The target was the anti-anti-sigma regulatory factor (antagonist of anti-sigma factor) from Paracoccus tibetensis.

Target sequence: MPSLSLPEALDRTTVSAFASTLLASRGEALLLDASPLRRLSALGLEMLVSASKQWTDDGKEFRIDGWRDDVAGVLEQLGGNASMLNAERMS

Starting minibinder sequence: MSEEEAYKEMLKLAKEFEEKGDKKILEKFLKFVEFLYRKGKVSELAYEVIKLLAEGGGPKAFDVPKKEIILWFMKAVAKNVEKALEEE

None of these binders was made or assayed; all structures and outcomes are predictions.

## Candidate 1: I69L/W72V

I69L/W72V left predicted affinity about level, and the starting design remained the parent. Both positions lay in binder helix 4. I69 had packed against target S50 and K53, whereas leucine met E46, V49 and S50. Shrinking W72 to valine exchanged target V49 and M84 for K53. Each new side chain picked up a partner the other had dropped, which may explain the even result.

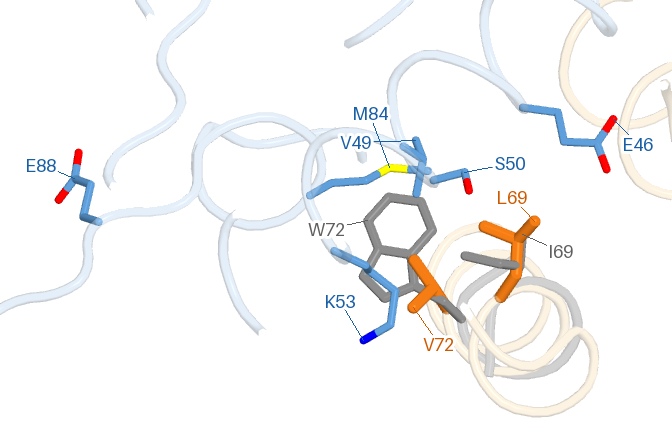
I69L/W72V, with old side chains in gray, new ones in orange, and target E46, V49, S50, K53, M84 and E88 in blue. In every panel, a dashed line is a polar contact in that particular model; the description keeps to bonds found in a majority of the models.

## Candidate 2: A76V

With A76V, computed binding went up, and this candidate became the parent. The alanine, in helix 4, had only grazed target L78, G79 and M84, while valine packed against L78. Its extra methyl groups probably filled space beside that leucine, outweighing the loss of packing between binder I69 and target K53 and between binder N80 and target Q77.

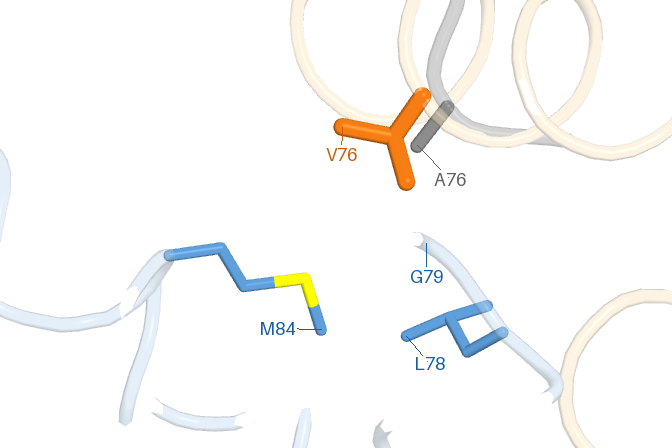
A76V beside target L78, G79 and M84.

## Candidate 3: W72I

W72I made no clear difference by the score and was not kept. Isoleucine retained the tryptophan's contact with target V49 and traded M84 for K53. Binder V76 took over M84, while target K53 gained a salt bridge from binder E68 and packing from I69. A smaller hydrophobic residue seemed sufficient here, perhaps because its neighbours compensated.

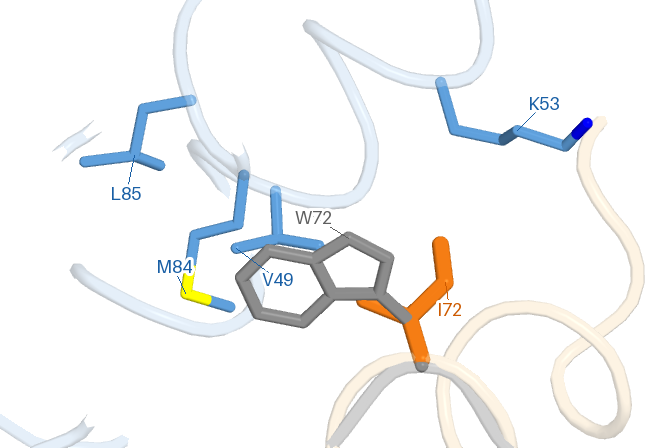
W72I with target V49, K53, M84 and L85.

## Candidate 4: E48D/V49L

Predicted affinity fell with E48D/V49L in helix 3, so the parent stood. Either acid at position 48 only brushed target A42. Binder V49 had rested on A42 alone, and leucine also reached target L45 and L78. Binder I69 regained target K53 as well. These added contacts did not explain the decline, and neither edit was tried alone.

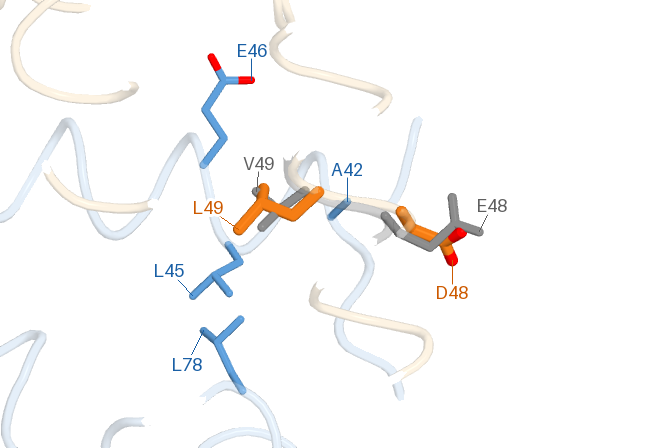
E48D/V49L near target A42, L45, E46 and L78.

## Candidate 5: L53K

L53K was predicted to destabilize the complex severely and was dropped. In helix 3, L53 had lain against target E46. Lysine kept that contact and added a salt bridge, but E46 lost both its salt bridge to binder K66 and its hydrogen bond to the backbone of binder G58. The new charge appeared to displace the glutamate's existing partners. Fresh packing elsewhere, including binder P59 against target V15 and M47, did not make up the loss.

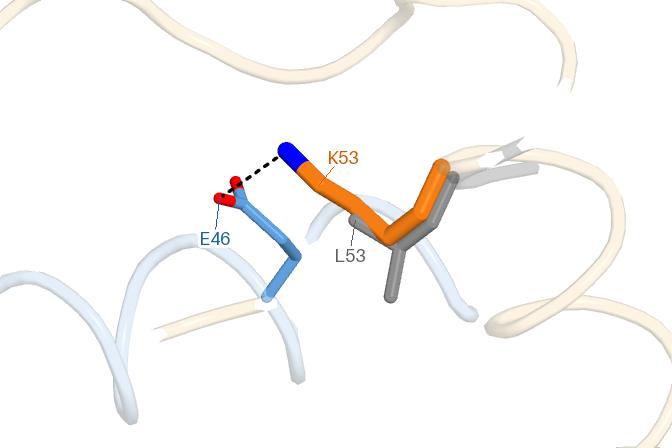
L53K next to target E46.

## Candidate 6: V64E

By the model, V64E was far less likely to bind, and the parent was retained. The valine, in the loop before helix 4, had packed against target K53 and Q54; glutamate found no lasting partner. Binder L53 and G58 also lost hold of target E46. Although lysine and glutamine have polar tips, their stems are hydrocarbon, which probably suited valine better than a charged group.

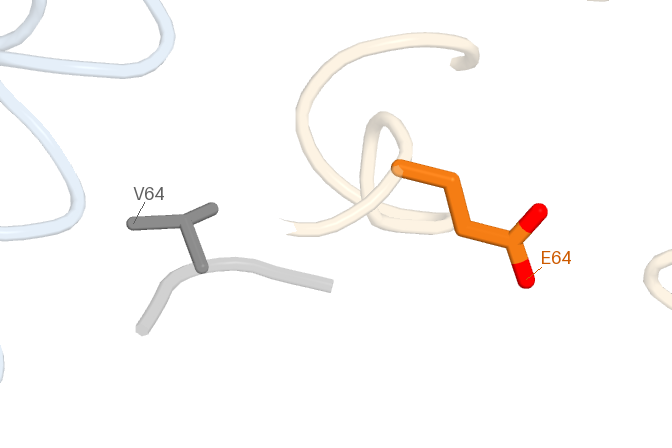
V64E, with the old binder laid onto the new pose and no target residue near enough to draw.

## Candidate 7: A46G/D63T

Computed binding hardly moved with A46G/D63T, and neither edit was carried forward. Position 46 in binder helix 3 skimmed target L78 before and after. In the loop, threonine gave up the salt bridge from D63 to target R26 but kept the backbone hydrogen bond to target Q54. Further hydrogen bonding to Q54, from T63 and through a backbone bond involving binder V64, may have offset the lost charge pair.

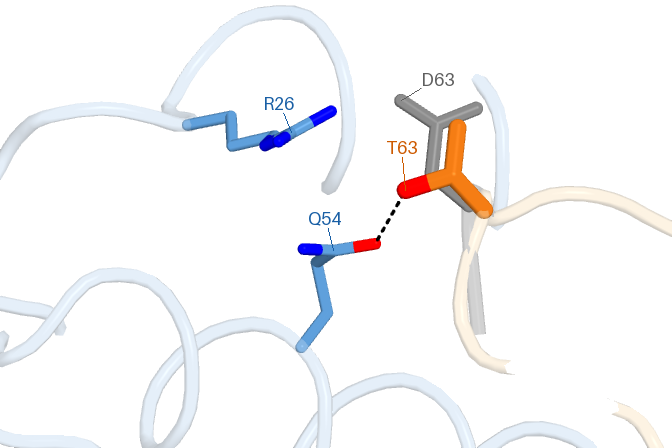
D63T with target R26 and Q54.

## Candidate 8: D63E/F73E

D63E/F73E was far inferior by the score and was set aside. E63 preserved the aspartate's links to target R26 and Q54. In helix 4, however, F73 had covered target L45, E46 and V49, and glutamate replaced that packing with a negative charge close to E46. Binder G58 also lost its bond to E46, and binder F62 left target M47. Repulsion and lost hydrophobic cover at position 73 were the likelier cause, though the edits were not separated.

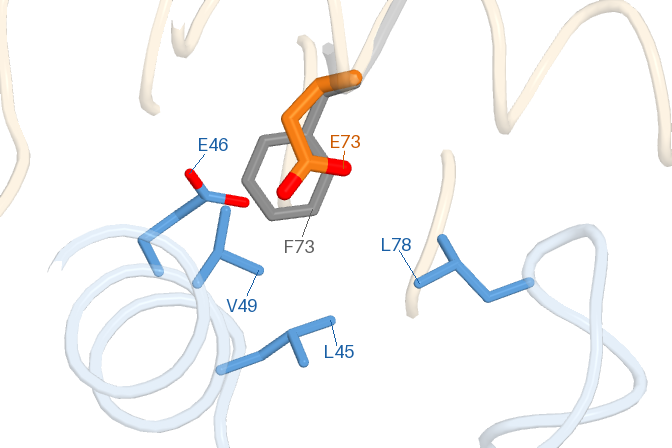
F73E among target L45, E46, V49 and L78.

## Candidate 9: L52R/V64F

Predicted affinity fell sharply with L52R/V64F, leaving the parent in place. L52 in helix 3 had packed against target A42, L43 and E46. Arginine lost E46 and brought a positive charge near target R12. In the loop, F64 packed against target K53 and D57 instead of K53 and Q54, with a backbone hydrogen bond to Q54. Charge repulsion, the ring's bulk, or both could have been responsible.

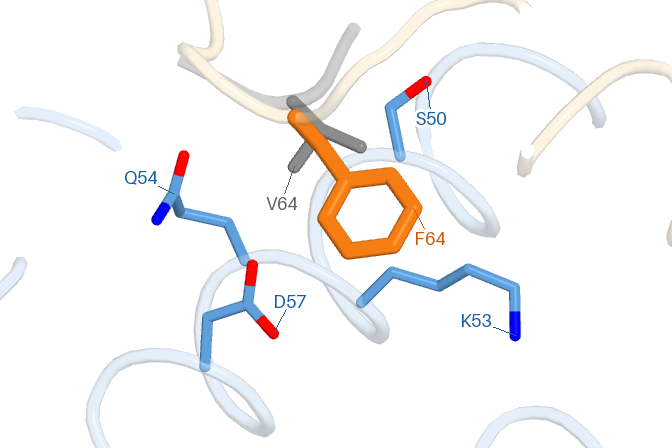
V64F beside target S50, K53, Q54 and D57.

## Candidate 10: E68L/N80G

E68L/N80G was predicted to stabilize the complex and became the parent. Both edits lay in helix 4. Leucine removed the negative charge that E68 had held near target D57, and itself only grazed K53. N80 had packed against target L78 and hydrogen-bonded to the backbone of Q77, whereas glycine lightly touched L78 and G79. Relief of repulsion and an easier fit beside the target's loop were both plausible, but this candidate alone could not distinguish them.

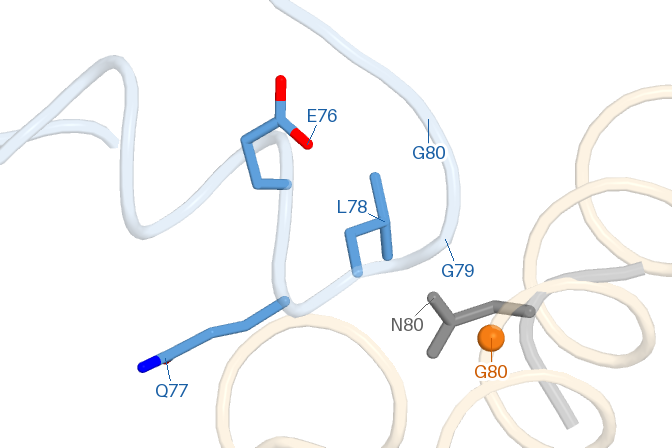
N80G with target E76, Q77, L78, G79 and G80.

## Candidate 11: A46F/F62M

Computed binding went down steeply with A46F/F62M, which was discarded. The binder could not be placed reliably, so its new contacts were unknown. In the parent, loop residue F62 had nestled among target L22, L23, M47, S50, A51 and Q54, while A46 in helix 3 just reached target L78. Flexible methionine may have filled the ring's site poorly, or phenylalanine may have crowded position 46.

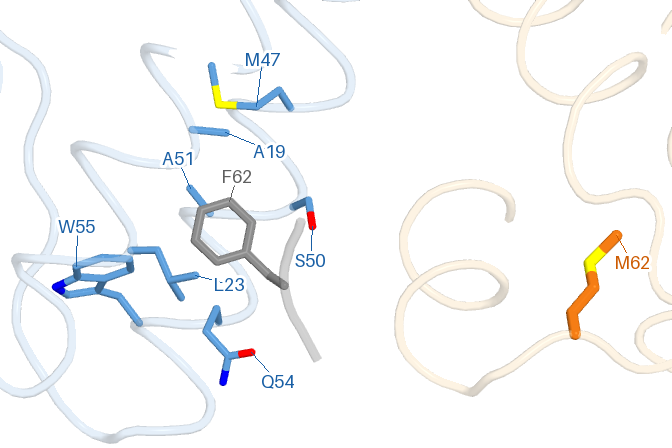
F62M, laid onto the parent's pose, with target A19, L23, M47, S50, A51, Q54 and W55.

## Candidate 12: I69T/V76N

The model rated I69T/V76N less likely to bind, and it was not kept. In helix 4, threonine turned the packing of I69 against target S50 into a hydrogen bond and also met target V49. V76 had packed against target L78 and G79, but asparagine made only glancing contact with those and M84. Both edits replaced hydrophobic side chains with polar ones, and the added hydrogen bonding may not have repaid the cost of shedding water.

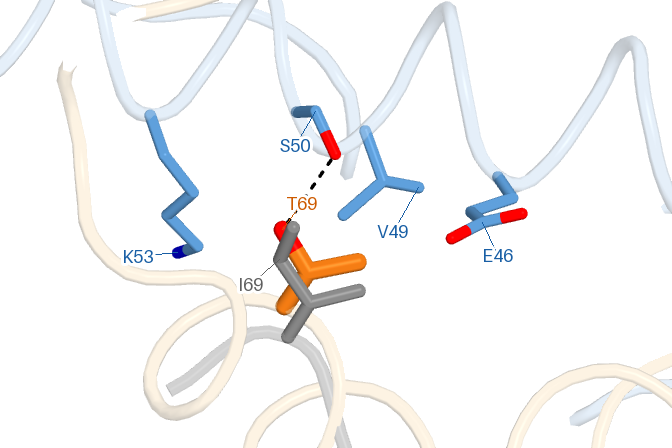
I69T near target E46, V49, S50 and K53.

## Candidate 13: P59S

P59S roughly tied with the parent by the score and was not adopted. The loop proline had made only faint contact with target S16. Serine packed against target M47 and formed a backbone hydrogen bond to E46, while binder G58 lost its own. Packing on E46 also passed from binder L53 to I69. The interface seemed to have exchanged contacts of similar worth.

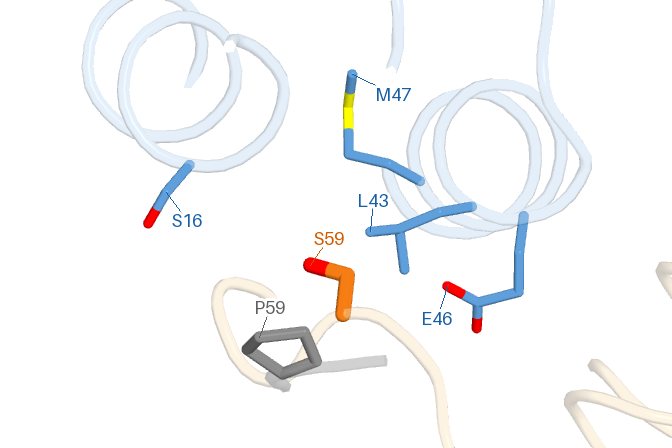
P59S with target S16, L43, E46 and M47.

## Candidate 14: L68E

The reversion L68E left predicted affinity essentially unchanged, and the parent kept leucine. A light touch on target K53 gave way to the original acid near target D57, evidently at little cost. This suggested that N80G had supplied most of the gain in candidate 10, although the sparse contacts of glycine did not show why.

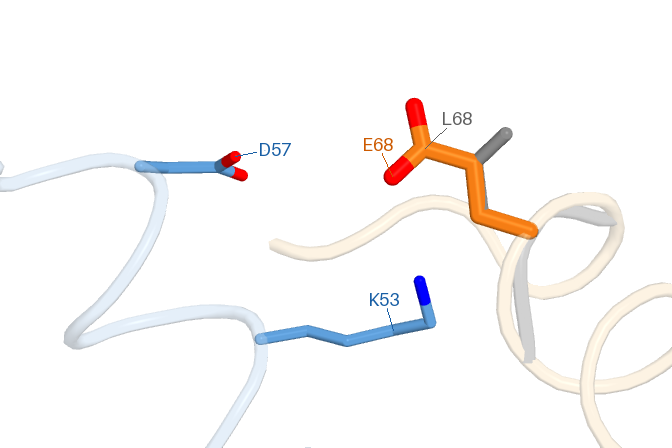
L68E beside target K53 and D57.

## Candidate 15: A78V

With A78V, computed binding held steady, and the parent was unchanged. Neither alanine nor valine at this helix 4 position made a persistent contact with the target. The substitution that had helped at position 76 apparently had no target surface to meet here.

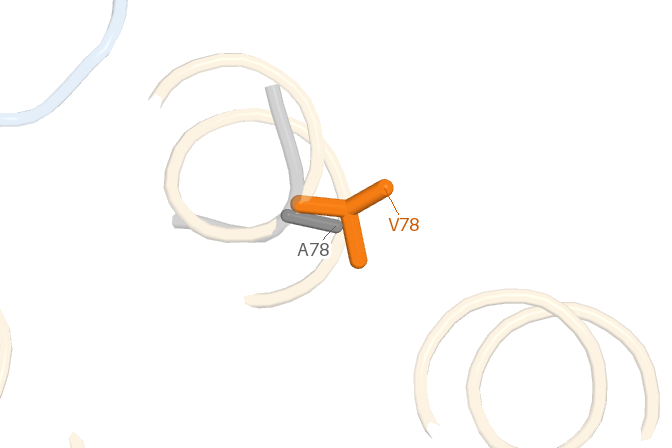
A78V, with no target residue close enough to draw.

## Candidate 16: V77D

V77D was predicted to destabilize the complex greatly and was rejected. The valine in helix 4 had only brushed target L78, and the candidate gave no dependable binding arrangement. So slight a contact did not explain so large a loss. Aspartate may have put a charge in hydrophobic surroundings or unsettled the binder's own helix.

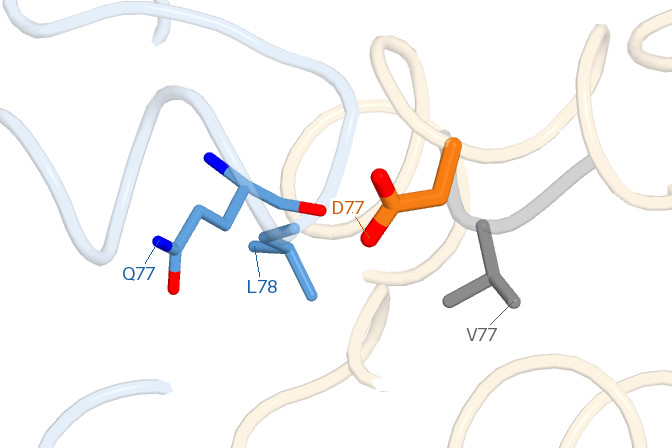
V77D, overlaid on the parent's pose, near target Q77 and L78.

## Candidate 17: V64T/F73L

By the score, V64T/F73L was much inferior, so the parent stayed. Its position on the target was too uncertain to assign contacts. Threonine introduced a hydroxyl where loop residue V64 had met target K53 and Q54, and leucine removed the helix 4 ring that had covered target L45, E46 and V49. Both edits looked conservative, yet either could have spoiled close packing.

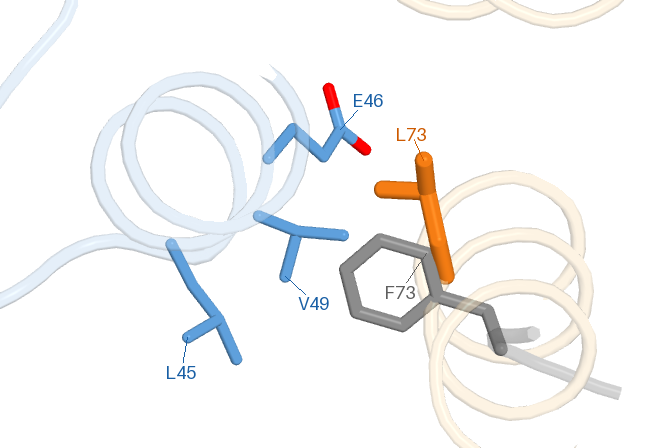
F73L with target L45, E46 and V49.

## Candidate 18: V64N

Predicted affinity fell a long way with V64N, which was not retained. Valine had packed against target K53 and Q54, and with asparagine no trustworthy complex emerged. Together with V64E, this suggested that polarity was poorly tolerated at this loop position even without a charge. The two paired candidates containing V64F and V64T were also consistent with a preference for a compact hydrophobic residue.

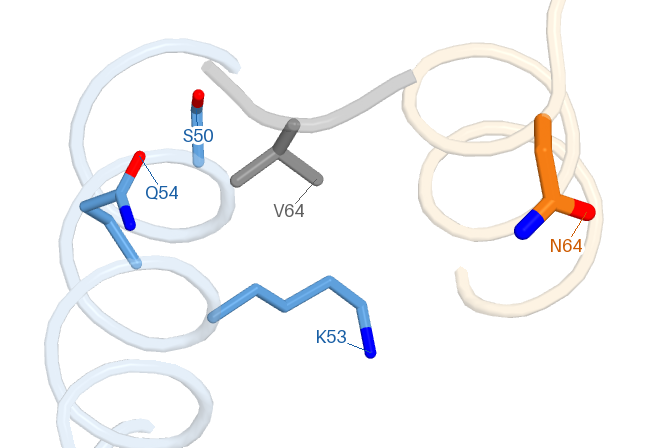
V64N, placed on the parent's pose, with target S50, K53 and Q54.

## Final design

The best design was candidate 10, carrying E68L/A76V/N80G relative to the start. It was far superior to the starting design by the score, and its interface was predicted with confidence.

Final sequence: MSEEEAYKEMLKLAKEFEEKGDKKILEKFLKFVEFLYRKGKVSELAYEVIKLLAEGGGPKAFDVPKKLIILWFMKVVAKGVEKALEEE

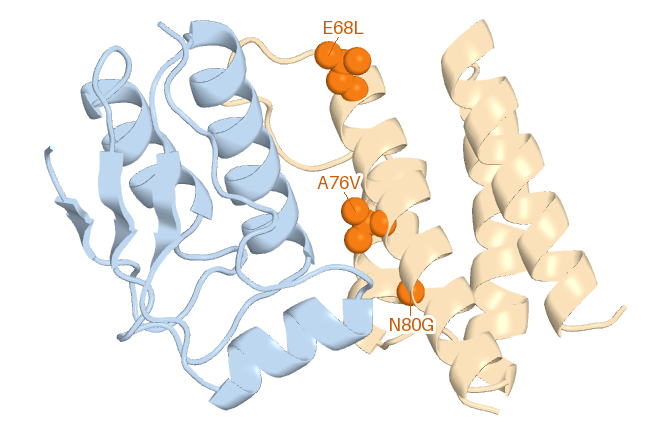
The whole final complex, with the target in pale blue, the binder in pale orange, and side chains that differ from the start as orange spheres.

## What the predictions favored

The predictions favored hydrophobic cover along the target helix from A42 to Q54. Binder L45, V49, L52 and L53 supplied it from helix 3, F62 and V64 from the loop, and I69, W72 and F73 from helix 4. Single edits supported valine at 64, leucine over lysine at 53, and valine over alanine at 76, facing target L78. Phenylalanine looked worth keeping at 62 and 73, although both were changed only alongside other edits. Glycine appeared preferable to asparagine at 80.

The main polar links ran from binder K66 and the G58 backbone to target E46, and from binder D63 to target R26 and Q54. Binder positions 59, 63, 68, 69, 72 and 78 accepted some variation, including smaller hydrophobic residues at 72.

The clearest things to avoid for predicted binding were polar residues at binder position 64, aspartate at 77, and a lysine at 53 that appeared to compete for target E46. Paired edits also cautioned against an acid at 73 facing target E46, arginine at 52 near target R12, and polar residues at 69 and 76 together.